Side-chain replacements in a nanobody directed at a plant ubiquitin-like domain

The target, a ubiquitin-like domain-containing protein from land plants (Embryophyta), was represented by this sequence: MAMYIRVKRDKATYFIQCDPTEKVLEIKQKLHVLIDKPVNDQRLFLMPNGEVLDDSKSLADQKVENDAVVALTLRKG

The starting binder was a nanobody of 122 residues: QVQLQESGGGLVQAGGSLRLSCAVSGSTSTPALMGWYRQAPGKQREFVASITIRGSTLYRDSVKGRFTISRDNAKNTVYLQMNSLKPEDTAVYYCNAVLARRAGGIILLQYWGQGTQVTVSS

In silico complex, binder last:
Amino acid sequence: MAMYIRVKRDKATYFIQCDPTEKVLEIKQKLHVLIDKPVNDQRLFLMPNGEVLDDSKSLADQKVENDAVVALTLRKG
Amino acid sequence: QVQLQESGGGLVQAGGSLRLSCAVSGSTSTPALMGWYRQAPGKQREFVASITIRGSTLYRDSVKGRFTISRDNAKNTVYLQMNSLKPEDTAVYYCNAVLARRAGGIILLQYWGQGTQVTVSS
Repeated sequence: MAMYIRVKRDKATYFIQCDPTEKVLEIKQKLHVLIDKPVNDQRLFLMPNGEVLDDSKSLADQKVENDAVVALTLRKG
Repeated sequence: QVQLQESGGGLVQAGGSLRLSCAVSGSTSTPALMGWYRQAPGKQREFVASITIRGSTLYRDSVKGRFTISRDNAKNTVYLQMNSLKPEDTAVYYCNAVLARRAGGIILLQYWGQGTQVTVSS
């Protein structure tokens, strides 16, 4: 079953169809295409509490649910 | 309607090679990301490799140096060259394509193939 997350960076929102068993690293690779920033430059935070998402763990393991809001920041542009 | 068609699976001896192909049809745009996943019986589907429209690659650690992903954007086709195959590479291999769509914002949708069996005998 498809799920979606809303990745927010500044005023932009990206709606990413994904699978709960996907690792965060796979989400970052999708974002790499959209923002032209490699996975190592990206940091993702589960909102509203701002918990840092670990690349090696799945969305489900980190309690990222359908329609979750995930903030994106960059280490260096 | 977007469709993904894998080919190139089969039975091969350990140490051998196979080349998988996956063609994407029914899309008016070149996929932003294409990749390969695999699933062995009784296990979760796992990431193998992906390649962006600009050629940037990501690999599962256990396949680095043995597998090479490439794509032909003119044909909307992704390839996986698998060398030095091991019995633990045995799985159904699934093609994945990610397409971007604009509808008030940017939406990434993903599509899956039906899978092709790869069996590596010892």

The site comprised a helical face of the target (including E26, Q29, K30, H32, V33 and L34), the neighbouring strands (Y4 and T13 to C18) and the loop from D19 to K23. The nanobody's CDR1, CDR2 and framework faced the helix, while CDR3 ran alongside a strand. Both chains are numbered sequentially, without an antibody numbering scheme.

All structures, and all verdicts on whether binding rose, fell or held steady, came from computation rather than measurement. Each mutant was built on, and compared with, the best design so far, called the template.

1. The first mutant combined R54->G in CDR2 with I107->L in CDR3. R54 had formed a salt bridge with target D36 and a hydrogen bond to the backbone of target V33, while I107 lay against target F15. With these replacements, predicted binding persisted almost unchanged, and the template was kept. L107 still met F15, whereas G54 made no lasting contact. The arginine's interactions therefore seemed dispensable, although the two changes might have offset each other.

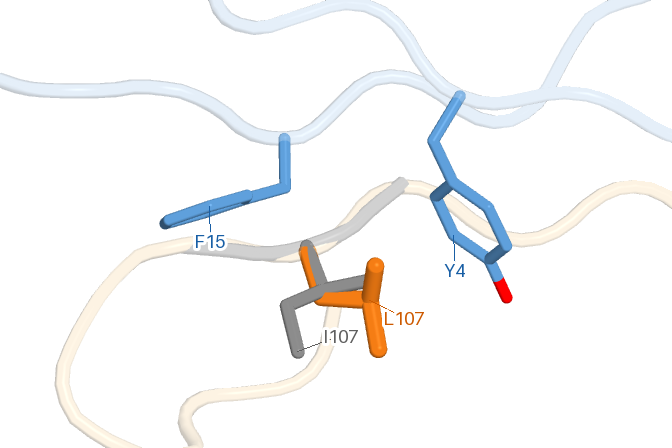
Binder I107->L beside target Y4 and F15, with the old side chain gray, the new one orange and target residues blue. In every panel, a dashed line is a polar contact in that particular model; the discussion ignores those that don't recur across predictions.

2. A100->L and L109->N were made together in CDR3. A100 had no steady contact, and L109 rested on target Y4 and Q17. The mutant was predicted to be better able to bind and became the template. L100 grazed target L34, and N109 formed a hydrogen bond to Y4. An amide may have suited these polar neighbours better than a hydrocarbon did, but the gain could not be assigned to either replacement alone.

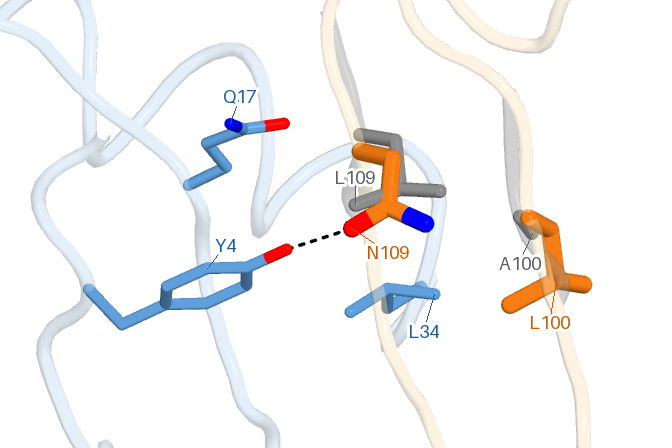
Binder L109->N and A100->L with target Y4, Q17 and L34.

3. S56->T in CDR2 was paired with N109->G. S56 had lightly touched target Q29 and H32, and N109 held the hydrogen bond to target Y4. Computationally, this mutant bound far less well than the template. T56 packed against H32 and made a backbone hydrogen bond with Q29, but G109 only brushed target Q17. Losing the bond to Y4 and loosening the loop with glycine were plausible causes, though threonine may have shared the blame.

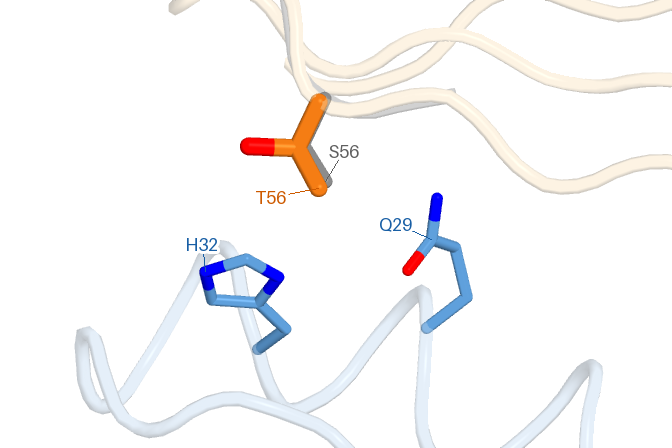
Binder S56->T beside target Q29 and H32.

4. The next replacements were T52->I in CDR2 and Q110->F in CDR3. T52 had packed against target V33. Q110 lay on target Q17, made a backbone hydrogen bond with it, and also bonded to target K30. Incorporating the pair was expected to reduce affinity greatly, and no reliable bound structure emerged. Phenylalanine could not have reproduced the hydrogen bond to K30, which offered one explanation; the effect of isoleucine remained unknown.

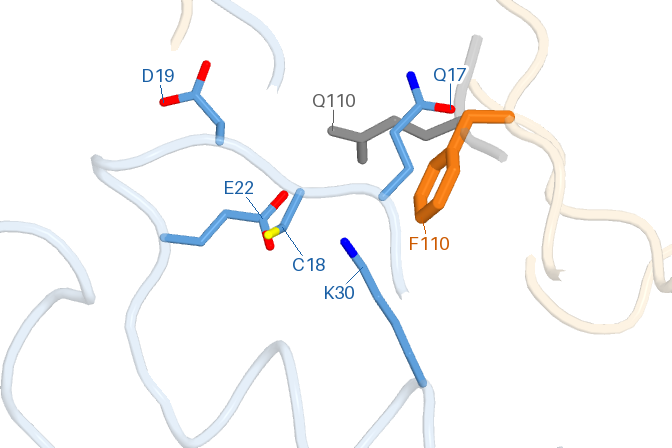
Binder Q110->F among target Q17, C18, D19, E22 and K30.

5. Q110->K was tested alone, exchanging the amide that had contacted target Q17 and K30 for a positive charge. On this replacement, modelled binding weakened sharply, and the nanobody could not be placed with confidence. Like phenylalanine, lysine cannot accept a hydrogen bond from K30, and it might also have been repelled by that residue. Glutamine thus appeared important here.

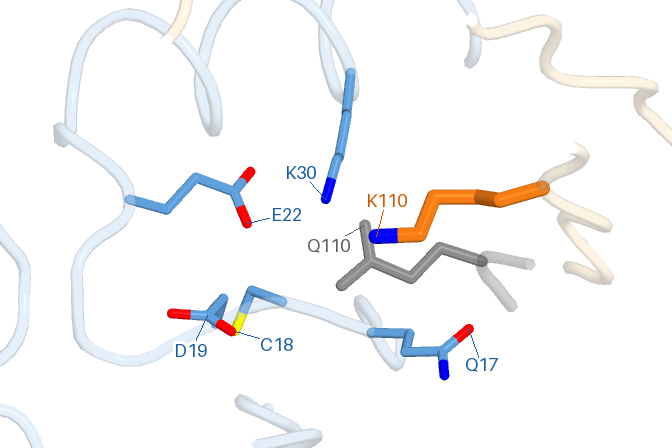
Binder Q110->K among target Q17, C18, D19, E22 and K30.

6. S50->Q in CDR2 accompanied L108->T in CDR3. In the template, S50 only skimmed target Q29. L108 paired through its backbone with target F15 and Q17, and its side chain sat against target I16, K30 and L34. The mutant was judged far less able to bind, with no dependable arrangement predicted. The shorter, polar threonine probably filled the space between strand and helix poorly, while glutamine may have crowded position 50.

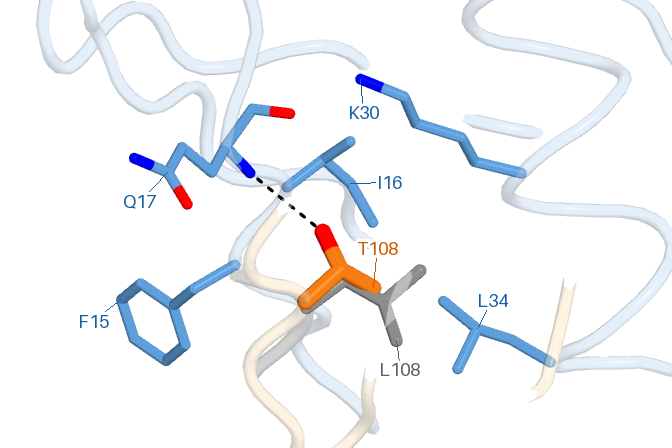
Binder L108->T with target F15, I16, Q17, K30 and L34.

7. S56->L alone put a larger, nonpolar side chain where serine had lightly touched target Q29 and H32. In the calculations, this mutant bound less well than the template. L56 packed against H32, so closer contact did not in itself bring an advantage. The contacts left the decline unexplained.

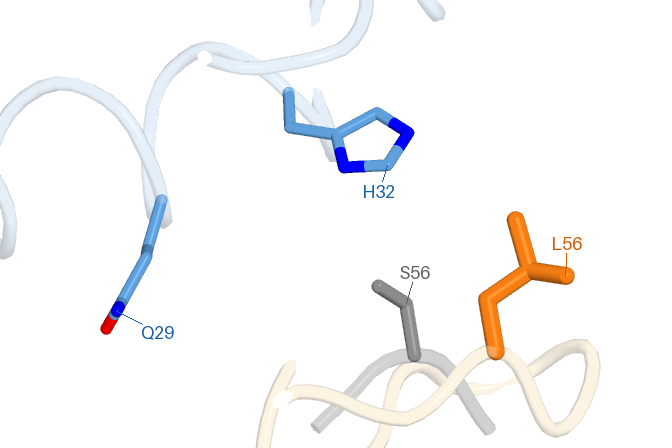
Binder S56->L beside target Q29 and H32.

8. L58->V in CDR2 was combined with I106->Y in CDR3. L58 had rested on target L25 and Q29. I106 lay against target Y14 and L34 and shared a backbone hydrogen bond with target F15. Together the replacements were predicted to lower affinity greatly. Y106 kept the same partners, and binder F47 and L100 gained packing on Q29 and L34 respectively, but V58 lost L25 and scarcely reached Q29. Shortening residue 58 was the more evident defect, although tyrosine could not be cleared.

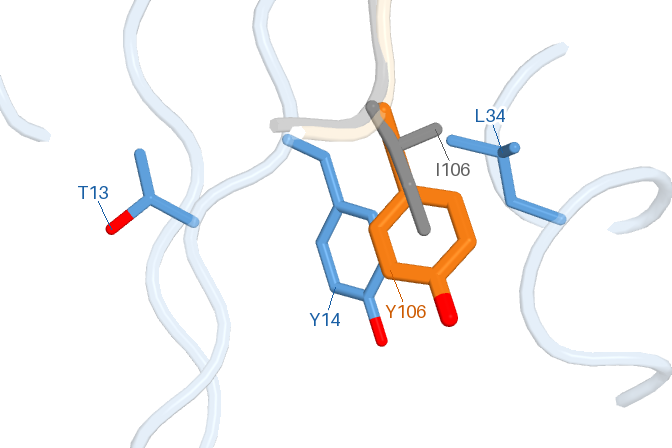
Binder I106->Y near target T13, Y14 and L34.

9. This mutant carried S50->G and N109->Y, replacing a serine at the margin of target Q29 and the asparagine bonded to target Y4. With both applied, the predicted interaction weakened severely, and no convincing complex was obtained. Tyrosine may have been too bulky to bond as asparagine had, and glycine may have destabilized CDR2. Their effects were not separated.

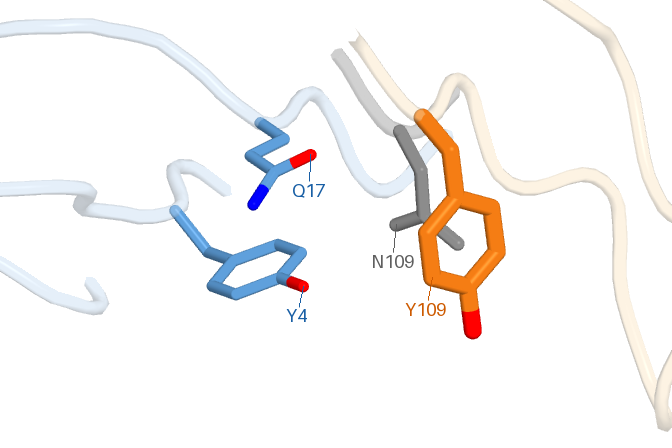
Binder N109->Y beside target Y4 and Q17.

10. S29->G altered a CDR1 residue that had no steady contact with the target. The mutant was predicted to be about as able to bind as the template, which was retained. G29 likewise made no lasting contact, as befitted a position outside the interface.

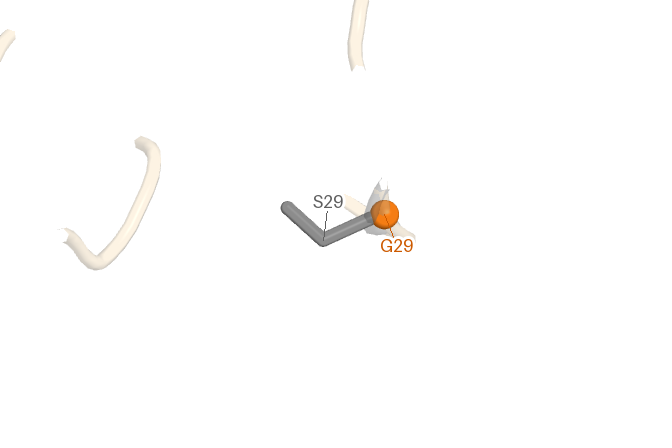
Binder S29->G, with no target residue close enough to be drawn.

11. L33->R in CDR1 was joined with Q110->K. L33 had packed against target Q29 and K30, and Q110 contacted target Q17 and K30. Computed binding compared very unfavorably with the template's, and the bound position was uncertain. Both replacements would have brought positive charge near K30. However, Q110->K had been highly damaging alone, so little could be concluded about arginine.

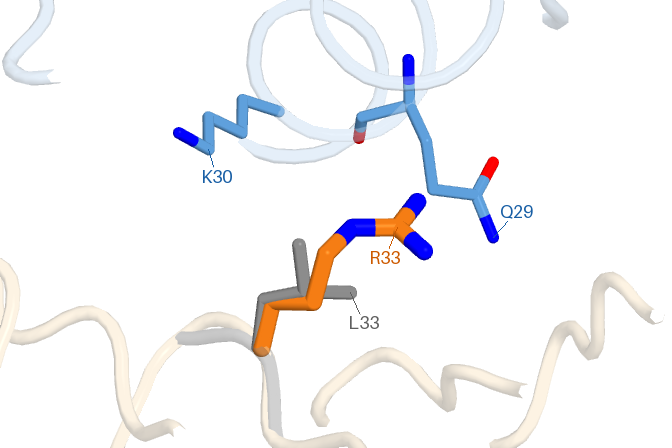
Binder L33->R, laid onto the earlier design's pose, beside target Q29 and K30.

12. L33->N was paired with I107->V. The binder's leucine had lain on target Q29 and K30, and its isoleucine on target F15. Introducing both was expected to cut affinity sharply, and no trustworthy binding mode was found. Asparagine resembles leucine in shape but is polar, so it may have packed poorly on the hydrocarbon portions of Q29 and K30. The shorter valine might also have covered less of F15.

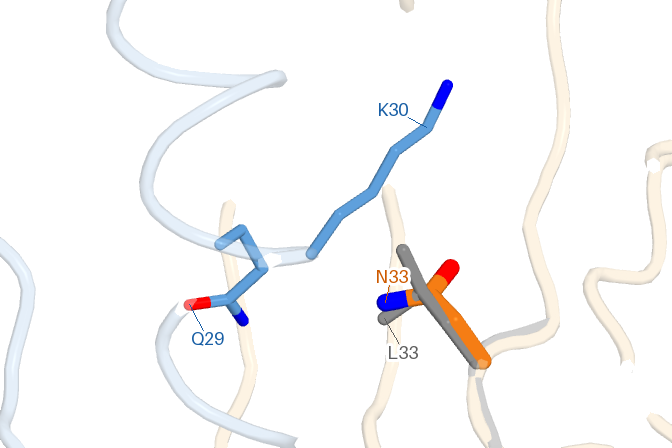
Binder L33->N, laid onto the earlier design's pose, beside target Q29 and K30.

13. S56->G and L58->S were both made in CDR2. S56 had brushed target Q29 and H32, and L58 had packed on target L25 and Q29. When they were replaced, modelled binding fell steeply. G56 had no steady contact, S58 only grazed Q29, and binder L33 lost its packing on Q29. Binder F47 and L100 again gained contact with target Q29 and L34, without rescuing the mutant. As with valine, a small residue 58 probably left too much of the helix uncovered, though glycine may have contributed.

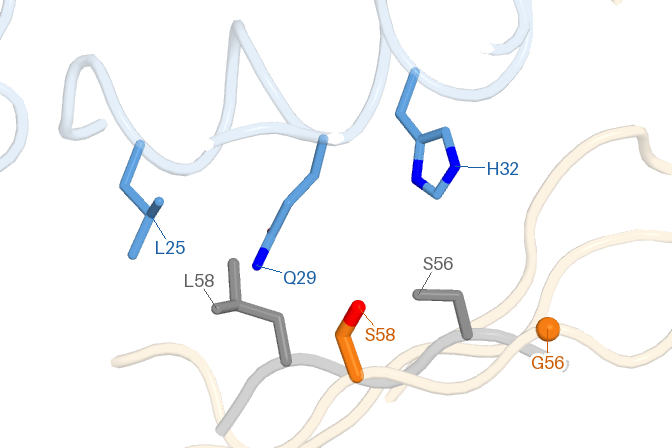
Binder L58->S and S56->G with target L25, Q29 and H32.

14. L33->F alone placed an aromatic ring where leucine had met target Q29 and K30. This mutant was predicted to be far less able to bind, and its placement on the target was unresolved. Hydrophobicity was evidently insufficient. Taken with the arginine and asparagine mutants, the result suggested that the position needed both the size and the nonpolar character of leucine.

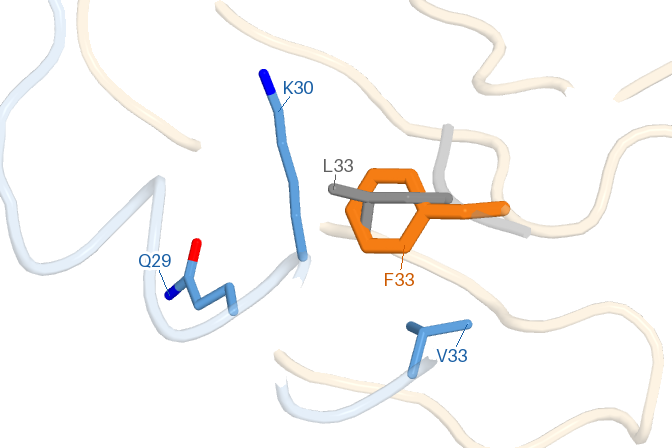
Binder L33->F near target Q29, K30 and V33.

15. A32->V enlarged a CDR1 side chain that had packed against target V33. Computationally, the mutant bound better than the template and took its place. V32 kept the same partner, and its additional methyl groups probably made a closer hydrophobic fit. Here the gain belonged to a single replacement.

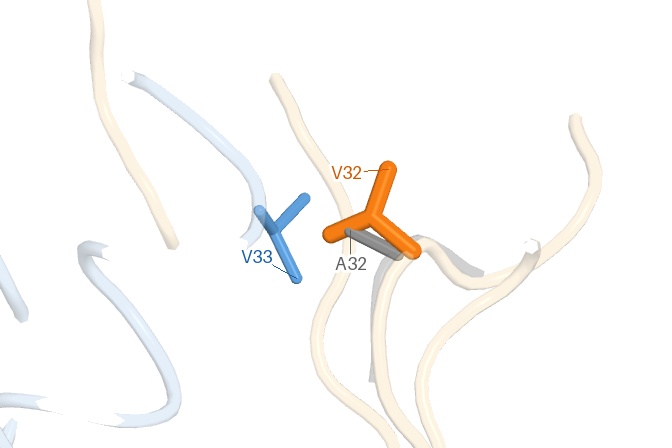
Binder A32->V beside target V33.

16. L58->F was combined with G105->Q in CDR3. L58 had rested on target L25 and Q29, whereas G105 had no steady contact. Incorporating the pair was predicted to raise affinity, and this mutant became the template. F58 gave up L25 but spread across target Q29, H32 and V39. Q105 packed on target F15, and binder F47 gained contact with Q29. A benefit from broader coverage at position 58 would fit the poor showing of valine and serine, but Q105 may have supplied some or all of the gain.

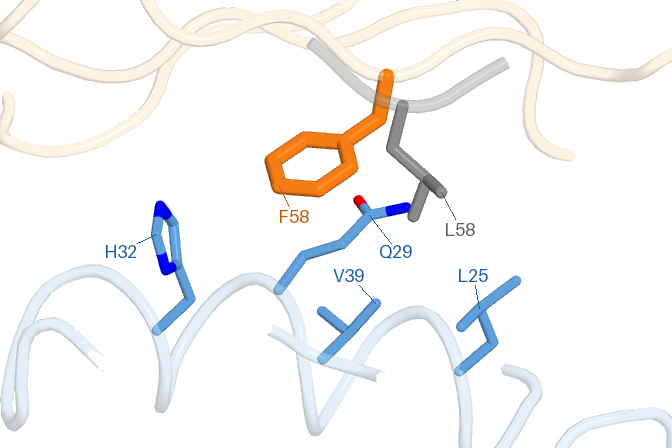
Binder L58->F with target L25, Q29, H32 and V39.

17. S56->H replaced a serine that now only skimmed target H32. With this replacement, predicted binding stayed about the same, and the template was kept. H56 packed against H32, as threonine and leucine had. Added contact at this position had thus never been accompanied by a gain, although histidine, perhaps because it is polar, was tolerated on this template.

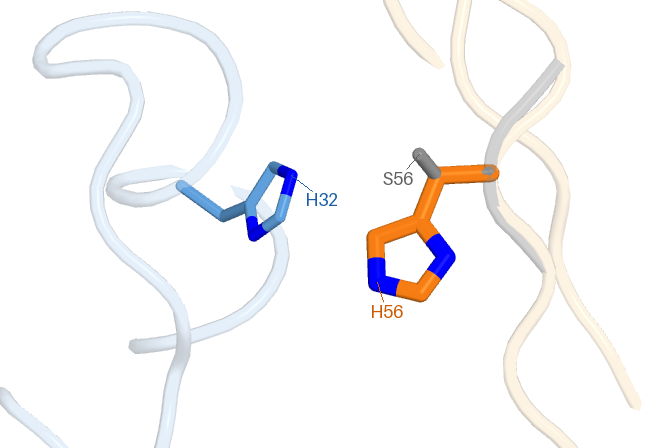
Binder S56->H beside target H32.

The best design was mutant 16, which carried A32->V, L58->F, A100->L, G105->Q and L109->N. Its interface was modelled with confidence, and it was predicted to bind far better than the starting nanobody. Its sequence was: QVQLQESGGGLVQAGGSLRLSCAVSGSTSTPVLMGWYRQAPGKQREFVASITIRGSTFYRDSVKGRFTISRDNAKNTVYLQMNSLKPEDTAVYYCNAVLLRRAGQIILNQYWGQGTQVTVSS

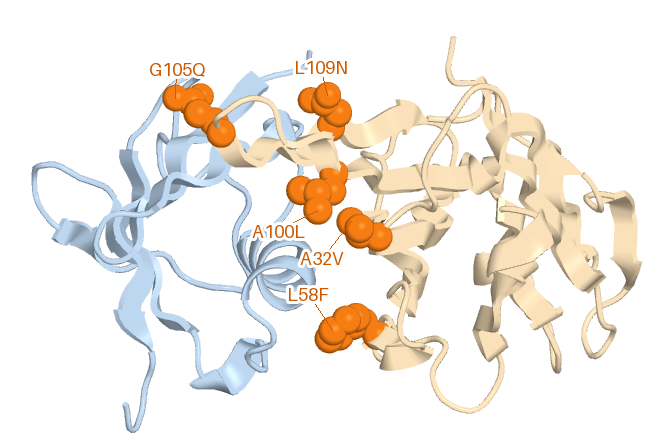
The final complex, with the target pale blue, the binder pale orange and the side chains that differ from the start shown as orange spheres.

Against the target's helix, the predictions favored closely fitted nonpolar side chains: valine at binder position 32 on target V33, leucine at 33 on target Q29, K30 and V33, and, less certainly, phenylalanine at 58 across target Q29, H32 and V39. Binder Y37 and S50 supplied hydrogen bonds to target E26 and Q29, and binder R45 formed a salt bridge with target D19, although none of these was tested singly.

Along the target's strand, the predictions favored a CDR3 that paired its backbone with F15 and Q17 and presented the aliphatic I106, I107 and L108. Amides flanked this stretch, with binder Q105 on target F15, N109 bonded to target Y4, and Q110 bonded to target E22 and K30. The clearest replacements to avoid were lysine at binder position 110, phenylalanine at 33 and, less severely, leucine at 56. Paired replacements also argued against shrinking residues 58 or 108, or giving up asparagine at 109 for glycine or tyrosine.